Side-chain swaps in a nanobody against an NAD(P)-binding domain

A binder for this site has to cover small and medium-sized nonpolar side chains on helices while accommodating the charged and polar groups around them. Burying nonpolar surface is usually favorable, but a polar group stripped of water needs a new partner. The target is an NAD(P)-binding domain-containing protein from Eurotatoria, and the binder is a 119-residue nanobody.

Target sequence: MATSLDNTKGNIVIVGATGNTGLQLVAQALERNYKVTALVRNPEKLAALEHKHLEVITCDLMNPLELTAHMEGRIAVLSALGQPGLQISAITLYEDSMKSIVTAMRNAKVKRLICVTSFYTKYQPDIYPFKFKLIIRPMIGRHLDSMFIMEEYLEKECQDLDYTIVRPPRLLDDRMIEKEVKVNENGYFFPGESTANRIPRANVARFMLDILKEEKYIRQAVAIDMSAM

Starting nanobody: DVQLVESGGGLVQAGGSLRLSCAASGFTIESYMEYWGRQAPGKGREWVSGVNVENGEIAYAKSVKGRFTISRDNAKNTLYLQMNNLKPEDTALYYCARLVHGSKTKDYWGQGTQVTVSS

Modelled complex:
């Protein structure tokens, strides 16, 4: 029996890996010397990203036994499940997929979870900026409510996990900006502060990997944003 | 040392059936999940079916549900996959795997057995 030597920082599971934030997570995790298990519906979107530490697995997120098969021995689950369309059927995806993921994590005894939601998930129109009532709520309010239901599920039912909920503002596909990411612990946005109200997906991915390494914000939600220009 | 050996593959006409076996030896620690996966040429690995040994729960991939049946013979320490109504898209290398809590590897799996379904 040969002894296996592993010089990586460990193997992380990434769900939502074919979305633009997920692609950033995969690439940056590999650069940091993690092994990556990418659970995808369509592996072809990752075909150009060949790496000895990348394992791409076709997987149904609604099947917790299937998810369990790929979580044993992993150190964390990072979720970058993207925004679906504005369709009602997509609205239930956040809670249902998270319940399936949590079941698989419990089966495989993986405790660390970092997931991405959004600014404004809790309905609090009196404290949010004026454009929330006028623009944001009419356009994406159902997605915000669906994400909030998932956040509530984690907070109420998953105290056995080391979860972190990351709430970014409008996501951009721009290159990473070499500026400080500001954090509002337990916040839904940045009240009374001048911040960008937009963040590159690359900076969200960097933040998620930073807090994974630093073991920060356990069983917390945090709003994040770029510093103002 | 854990060894998993698959058998029962072969060439079969579309609509036909095969029964795969996975014999396990060398396990000193009980697995908590056992499953079948497959990999077609040029494709990623696909989970097919599994059983949670601790609670008896069984699940199937959507693509095989209703056609494949997973079962286990505890006395023989052997996992089975009955495959009915086979289709050309089921052509793949089929492998079995076991999960053990606290494993130094993510799973234990065999070399696989080839299933080829002709149209």
């Amino acid at each position: 029996m040969a002894t296996s030597l592993d010089n990586t920082k460990g193997n992380i599971v990434i769900v939502g890996a074919t979305g633009n934030t997920g692609l950033q997570l995969v690439a940056q995790a590999l650069e940091r010397n993690y092994k990556v298990t990418a659970l995808v519906r369509n592996p072809e979107k990752l075909a150009a990203l060949e790496h000895k530490h990348l394992e791409v697995i076709t997987c149904d997120l609604m099947n917790p036994l299937e998810l369990t098969a790929h979580m044993e021995g992993r150190i964390a689950v990072l979720s970058a499940l993207g925004q679906p369309g504005l369709q009602i059927s997509a609205i239930t995806l956040y809670e249902d997929s998270m319940k399936s993921i949590v079941t698989a994590m419990r089966n495989a005894k993986v405790k660390r979870l970092i997931c991405v939601t959004s600014f404004y998930t809790k309905y609090q129109p009196d404290i949010y900026p004026f454009k929330f009532k006028l623009i944001i709520r009419p356009m994406i309010g159902r997605h915000l409510d669906s994400m909030f239901i998932m956040e509530e599920y984690l907070e109420k039912e998953c105290q056995d996990l080391d979860y972190t909920i990351v709430r970014p503002p409008r996501l951009l596909d721009d290159r990473m900006i070499e500026k400080e990411v500001k954090v509002n612990e337990n916040g839904y946005f940045f009240p009374g502060e001048s911040t960008a109200n937009r963040i590159p997906r690359a900076n969200v991915a960097r933040f998620m990997l930073d807090i994974l390494k630093e073991e920060k914000y356990i069983r917390q939600a945090v709003a994040i944003d770029m510093s103002a220009m | 040392d854990v060894q998993l050996v698959e058998s029962g593959g072969g060439l079969v006409q579309a609509g036909g059936s095969l029964r795969l076996s996975c014999a396990a030896s060398g396990f000193t620690i009980e697995s908590y999940m056992e499953y079948w996966g497959r990999q077609a040429p040029g494709k990623g690995r696909e989970w097919v079916s599994g059983v949670n040994v601790e609670n008896g729960e069984i699940a199937y991939a959507k693509s095989v549900k209703g056609r494949f049946t997973i079962s286990r013979d505890n006395a023989k320490n052997t996992l089975y996959l009955q495959m009915n109504n086979l289709k050309p898209e089921d052509t793949a290398l089929y492998y079995c795997a076991r999960l053990v809590h606290g494993s130094k590897t993510k799973d234990y799996w065999g070399q696989g057995t080839q299933v080829t379904v002709s149209s």

All structures and binding effects here are computed rather than measured, so read them as predictions. Numbering runs sequentially along each chain and follows no antibody scheme.

In the starting model, binder residues M33 and Y35 of CDR1, framework W47 and A59 of CDR2 cover the target stretch from N63 to A69. Binder Y32 and the CDR3 loop gather around target E72. Each trial is made from, and compared with, the best design so far, called the reference.

The first trial pairs Y32V with L99W, and predicted affinity falls sharply. In the reference, binder Y32 hydrogen-bonds to target E72 and lies against N107 and A108, while binder L99 rests on target T68, A69 and E72. Valine cannot make that bond and tryptophan may crowd the helix, but the variant has no reliable modeled pose to confirm either idea.

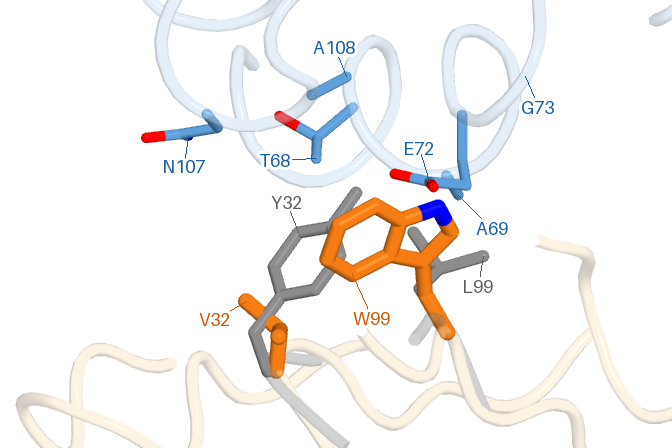
Y32V and L99W laid onto the reference pose, with old side chains gray, new ones orange, and target residues including T68, E72 and N107 blue. Only one of the repeated predictions is pictured each time, with dashes for its possible hydrogen bonds; the discussion ignores those that don't recur across predictions.

According to the prediction, H101Y with K106W makes the binder far worse at holding the target. Binder H101 ordinarily touches target K109, and binder K106 forms a salt bridge with target E55 while lying near the like-charged R74. The variant cannot be placed with confidence, perhaps because larger rings fit this charged edge poorly.

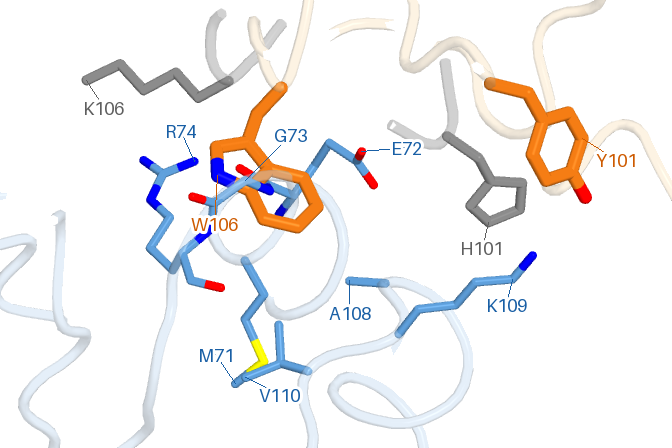
H101Y and K106W laid onto the reference pose near target E72, R74 and K109.

The Y32A and L99K variant behaves in the model as a badly compromised binder, with no dependable pose. Alanine removes the ring and hydroxyl that meet target E72. Lysine could in principle pair with that glutamate, but it also brings a charge to where leucine covers target T68 and A69.

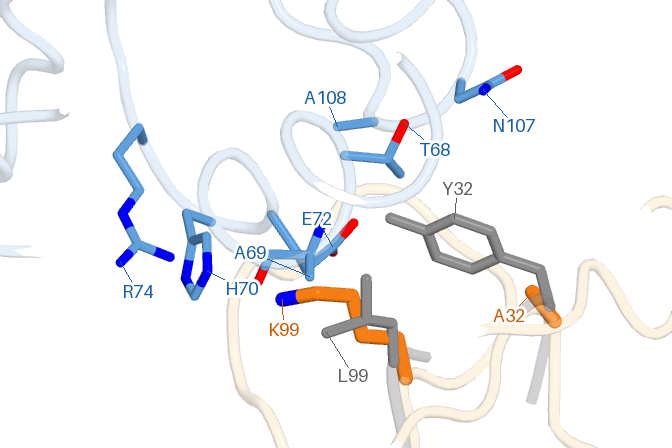
Y32A and L99K laid onto the reference pose near target T68, A69 and E72.

Modeled with the target, the A59F and K106N variant is seemingly a much weaker binder. Its placement is uncertain. Phenylalanine may be too large for the spot where binder A59 meets target L65, and neutral asparagine cannot keep the salt bridge to target E55.

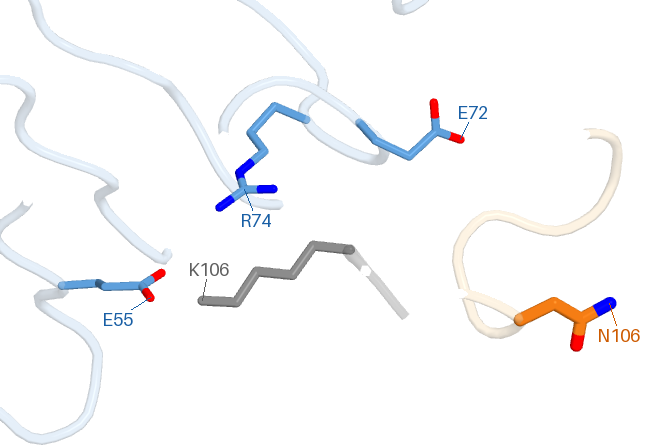
K106N laid onto the reference pose near target E55, E72 and R74.

Y32V with M33G is predicted to lower affinity. Besides giving up the tyrosine's bond to target E72, it deletes the flexible methionine side chain that lies across target L65, T68 and A69. No trustworthy pose emerges, and either loss could be responsible.

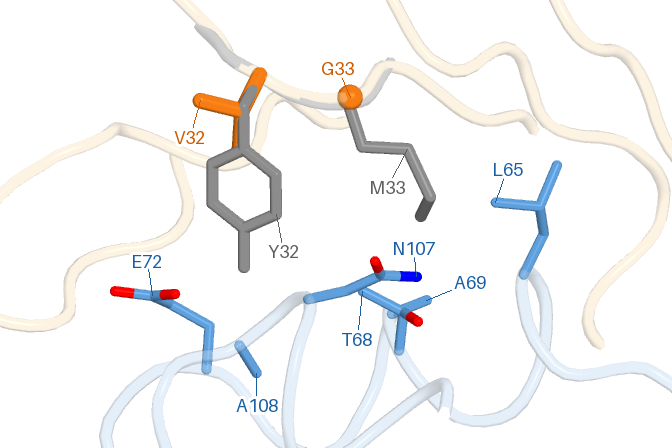
Y32V and M33G laid onto the reference pose near target L65, T68, A69 and E72.

With V100Y and D107K, predicted affinity improves, and both swaps enter the reference. Binder Y100 only grazes target E72, as valine did. Binder K107 now just reaches target A69, whereas the aspartate had no steady partner. Elsewhere, binder L99 eases off target T68, and binder K106 loses both its salt bridge to target E55 and its closeness to the charge of R74. Trading an acid for a base may suit a surface carrying glutamates, but neither swap is tested alone.

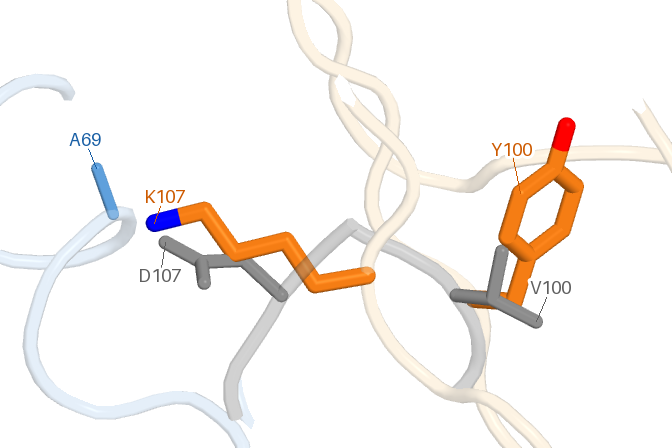
V100Y and D107K, with target A69.

The prediction has Y32V with Y100V making the binder far worse at holding the target, leaving no reliable pose. Position 100 merely returns to its starting residue, while position 32 again loses its bond to target E72 and its ring against N107 and A108. That makes Y32V the likelier cause.

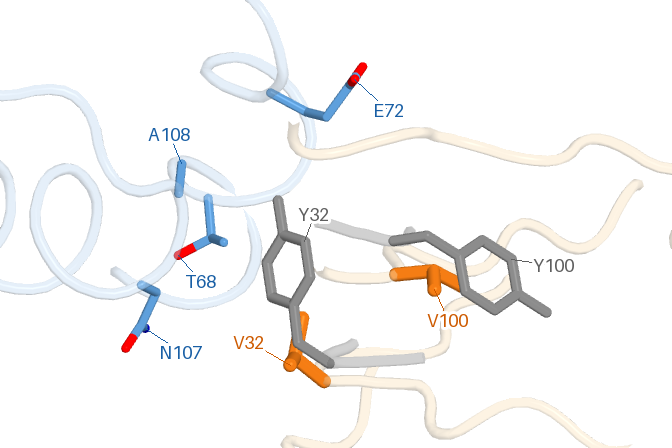
Y32V and Y100V, with target T68, E72, N107 and A108.

The G102S and K106G variant behaves as an improved binder in the model and becomes the reference. Binder position 102 has no steady contact immediately before or after the swap. At 106, a lysine lying against target E72 gives way to a glycine that only brushes it, and the backbone of binder Y60 regains a hydrogen bond to target N63 seen at the start. Removing the long side chain may let the nanobody settle differently.

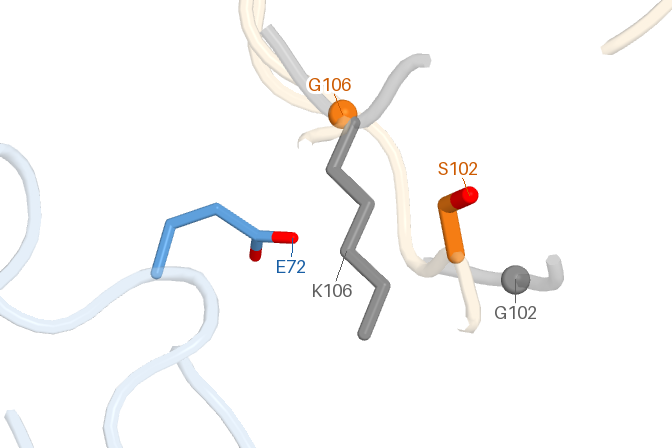
G102S and K106G, with target E72.

In the modeled complex, N52E with H101Y appears to bind much more weakly, and its position is unresolved. In the reference, binder N52 hydrogen-bonds to target N107, and binder H101 leans on target K109. Glutamate adds length and charge while losing the amide's ability to donate a hydrogen bond, and tyrosine may overfill the histidine's place.

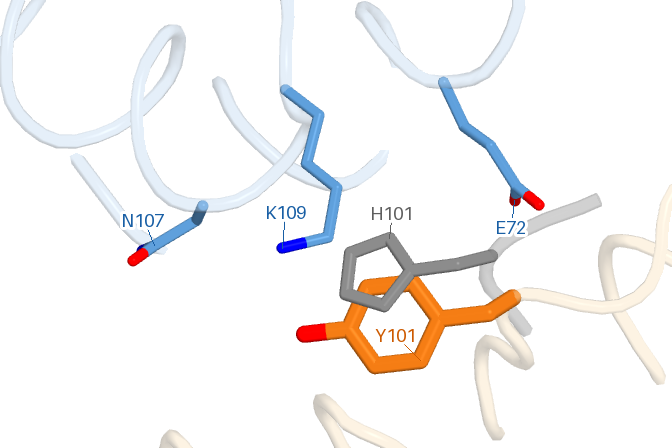
H101Y, with target E72, N107 and K109.

L99V with T105I is computed to be strongly affinity-lowering. Binder L99 touches target T68 and A69 only lightly in this reference, and binder T105 has no steady partner. Valine may be too short to reach the helix, but the variant has no dependable pose, and these contacts do not explain so large a drop.

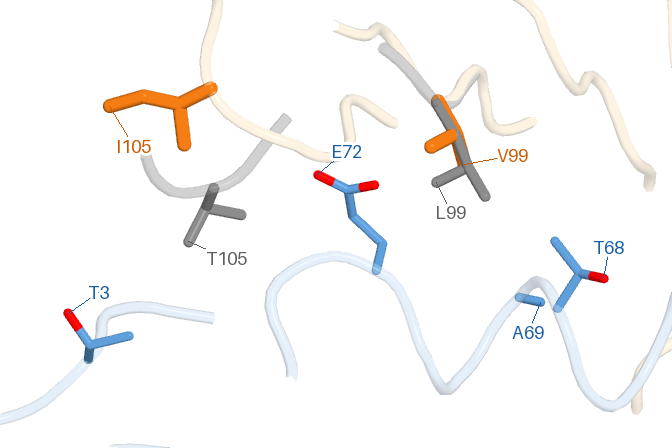
L99V and T105I laid onto the reference pose near target T68, A69 and E72.

After G50L and N52D, expected affinity worsens greatly. Binder G50 sits just within reach of target L65, so there may be no room for leucine. Aspartate keeps the shape of binder N52 but offers target N107 a charged acceptor in place of an amide. Without a reliable pose, both explanations remain inferences.

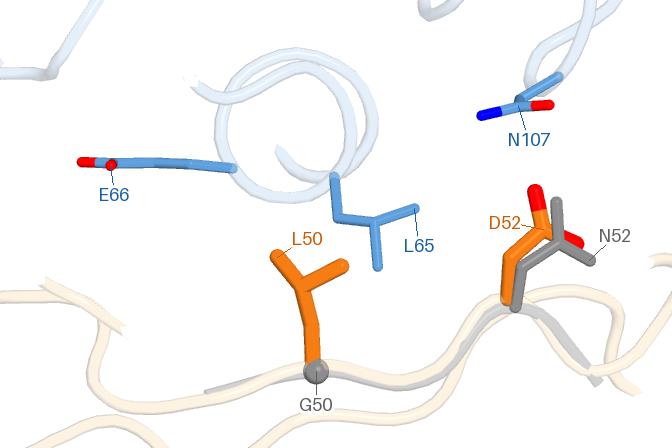
G50L and N52D laid onto the reference pose near target L65, E66 and N107.

According to the prediction, I29E with Y100I makes the binder far better at holding the target, and both swaps are carried forward. Binder position 29 has no steady contact in either form, and I100 skims target E72 just as tyrosine did, so the contacts do not explain the gain. An effect on the shape of CDR1 or CDR3 is possible.

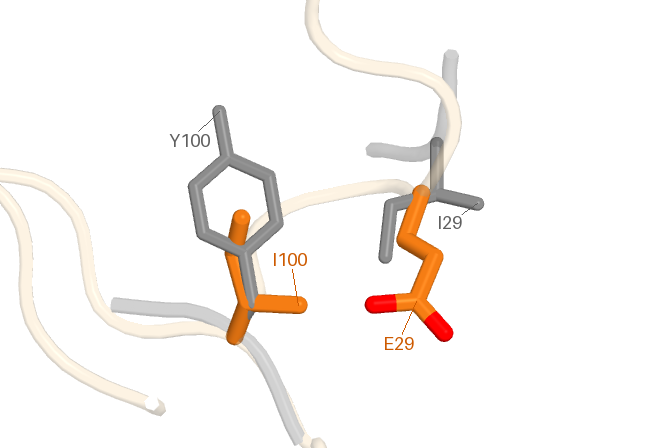
I29E and Y100I, with no target residue close enough to be drawn.

The M33T and Y35F variant behaves as a severely compromised binder in the model, which finds no convincing placement for it. Short, branched threonine probably cannot span target L65, T68 and A69 as methionine does. Phenylalanine keeps the ring of binder Y35, a neighbor of target A69, but drops its hydroxyl. Even this conservative swap cannot be assumed harmless.

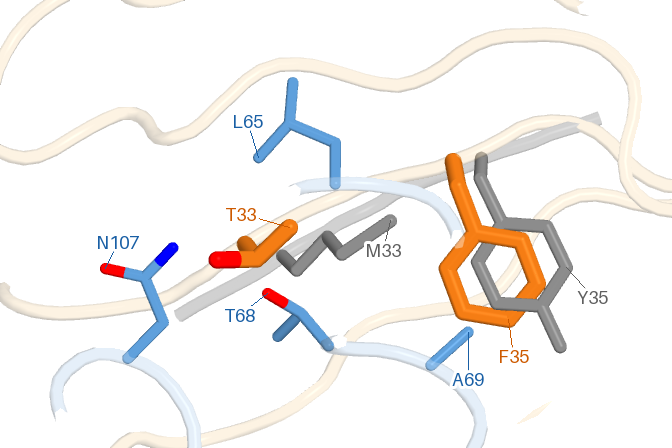
M33T and Y35F, with target L65, T68, A69 and N107.

Modeled with the target, the G50L and G106D variant looks like a far weaker binder, again of uncertain placement. Both swaps add a side chain where the reference has none. Leucine may collide with target L65, and aspartate would bring a negative charge near target E72.

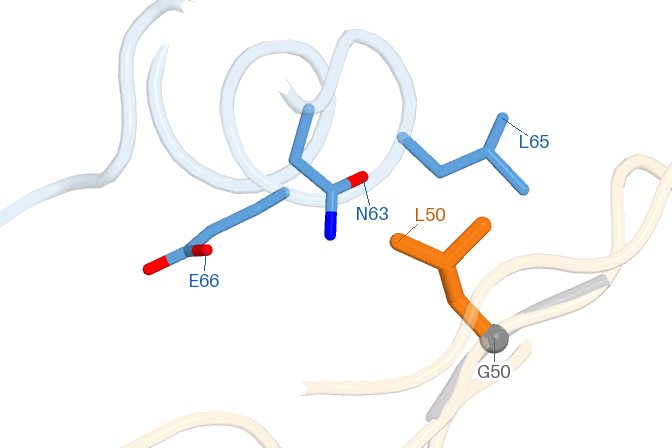
G50L laid onto the reference pose near target N63, L65 and E66.

G50Y with K107Q is predicted to be strongly affinity-lowering, and yields no reliable pose. Tyrosine asks for still more room beside target L65. Binder K107 by now hydrogen-bonds to the backbone of target A69, and although glutamine can also donate a hydrogen bond, it is shorter and uncharged.

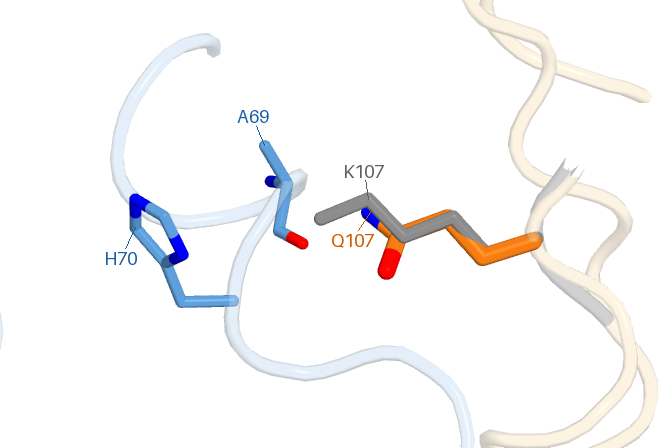
K107Q laid onto the reference pose near target A69 and H70.

With Y32I and S102T, computed affinity drops steeply. Binder I32 still touches target N107 but loses the hydrogen bond to E72 and the packing against E72 and A108. Binder N52 also loses its bond to target N107, and T102 lacks the serine's faint contact with target E72. The losses suggest that nonpolar bulk alone cannot replace the tyrosine.

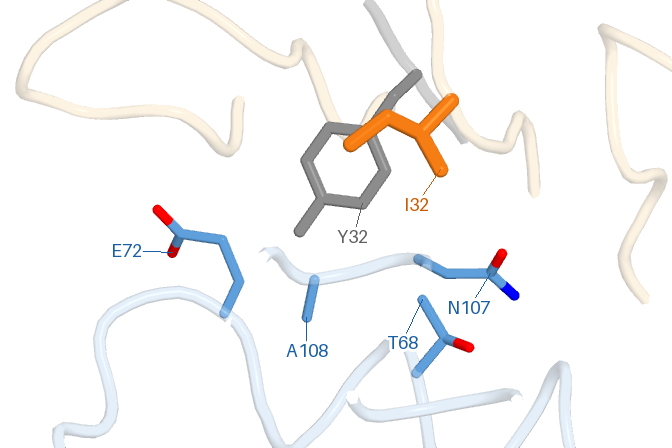
Y32I, with target T68, E72, N107 and A108.

By the prediction, E30P with S102G leaves the binder about as good at holding the target, so the reference stays. Binder position 30 has no steady contact either way, and glycine at 102 gives up only a glancing touch on target E72. Unless the effects cancel, neither side chain contributes much.

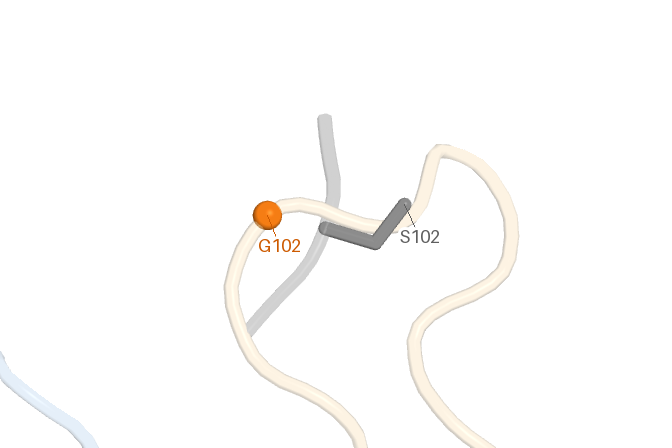
S102G, with no target residue close enough to be drawn.

The best design overall carries I29E, V100I, G102S, K106G and D107K relative to the start. It is predicted to bind far better, and its interface is modeled with confidence.

Final nanobody: DVQLVESGGGLVQAGGSLRLSCAASGFTEESYMEYWGRQAPGKGREWVSGVNVENGEIAYAKSVKGRFTISRDNAKNTLYLQMNNLKPEDTALYYCARLIHSSKTGKYWGQGTQVTVSS

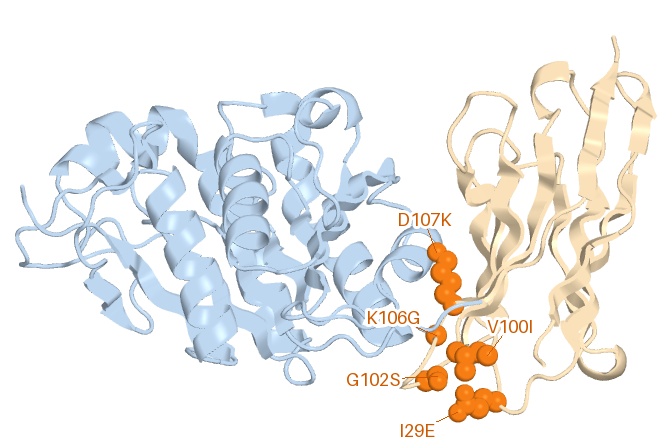
The whole final complex, with the target pale blue, the binder pale orange and side chains that differ from the start as orange spheres.

The predictions favor a binder that covers the target helix from L65 to A69 with nonpolar and aromatic side chains, here M33, Y35, W47, A59 and L99. They also favor tyrosine at binder position 32, which hydrogen-bonds to target E72 while packing against N107 and A108. Around this core, the amide of binder N52 pairs with target N107, binder H101 lies against target A108 and K109, and binder K107 reaches the backbone of target A69. The preferred design also has E29, I100 and G106, though direct contacts do not account for them.

Because every swap comes in a pair, advice on single positions is inferred. With that caution, the predictions argue against a small or aliphatic residue at binder position 32, shorter side chains at 33 or 99, added bulk at 50, 59 or 101, and acids at 52 or 106.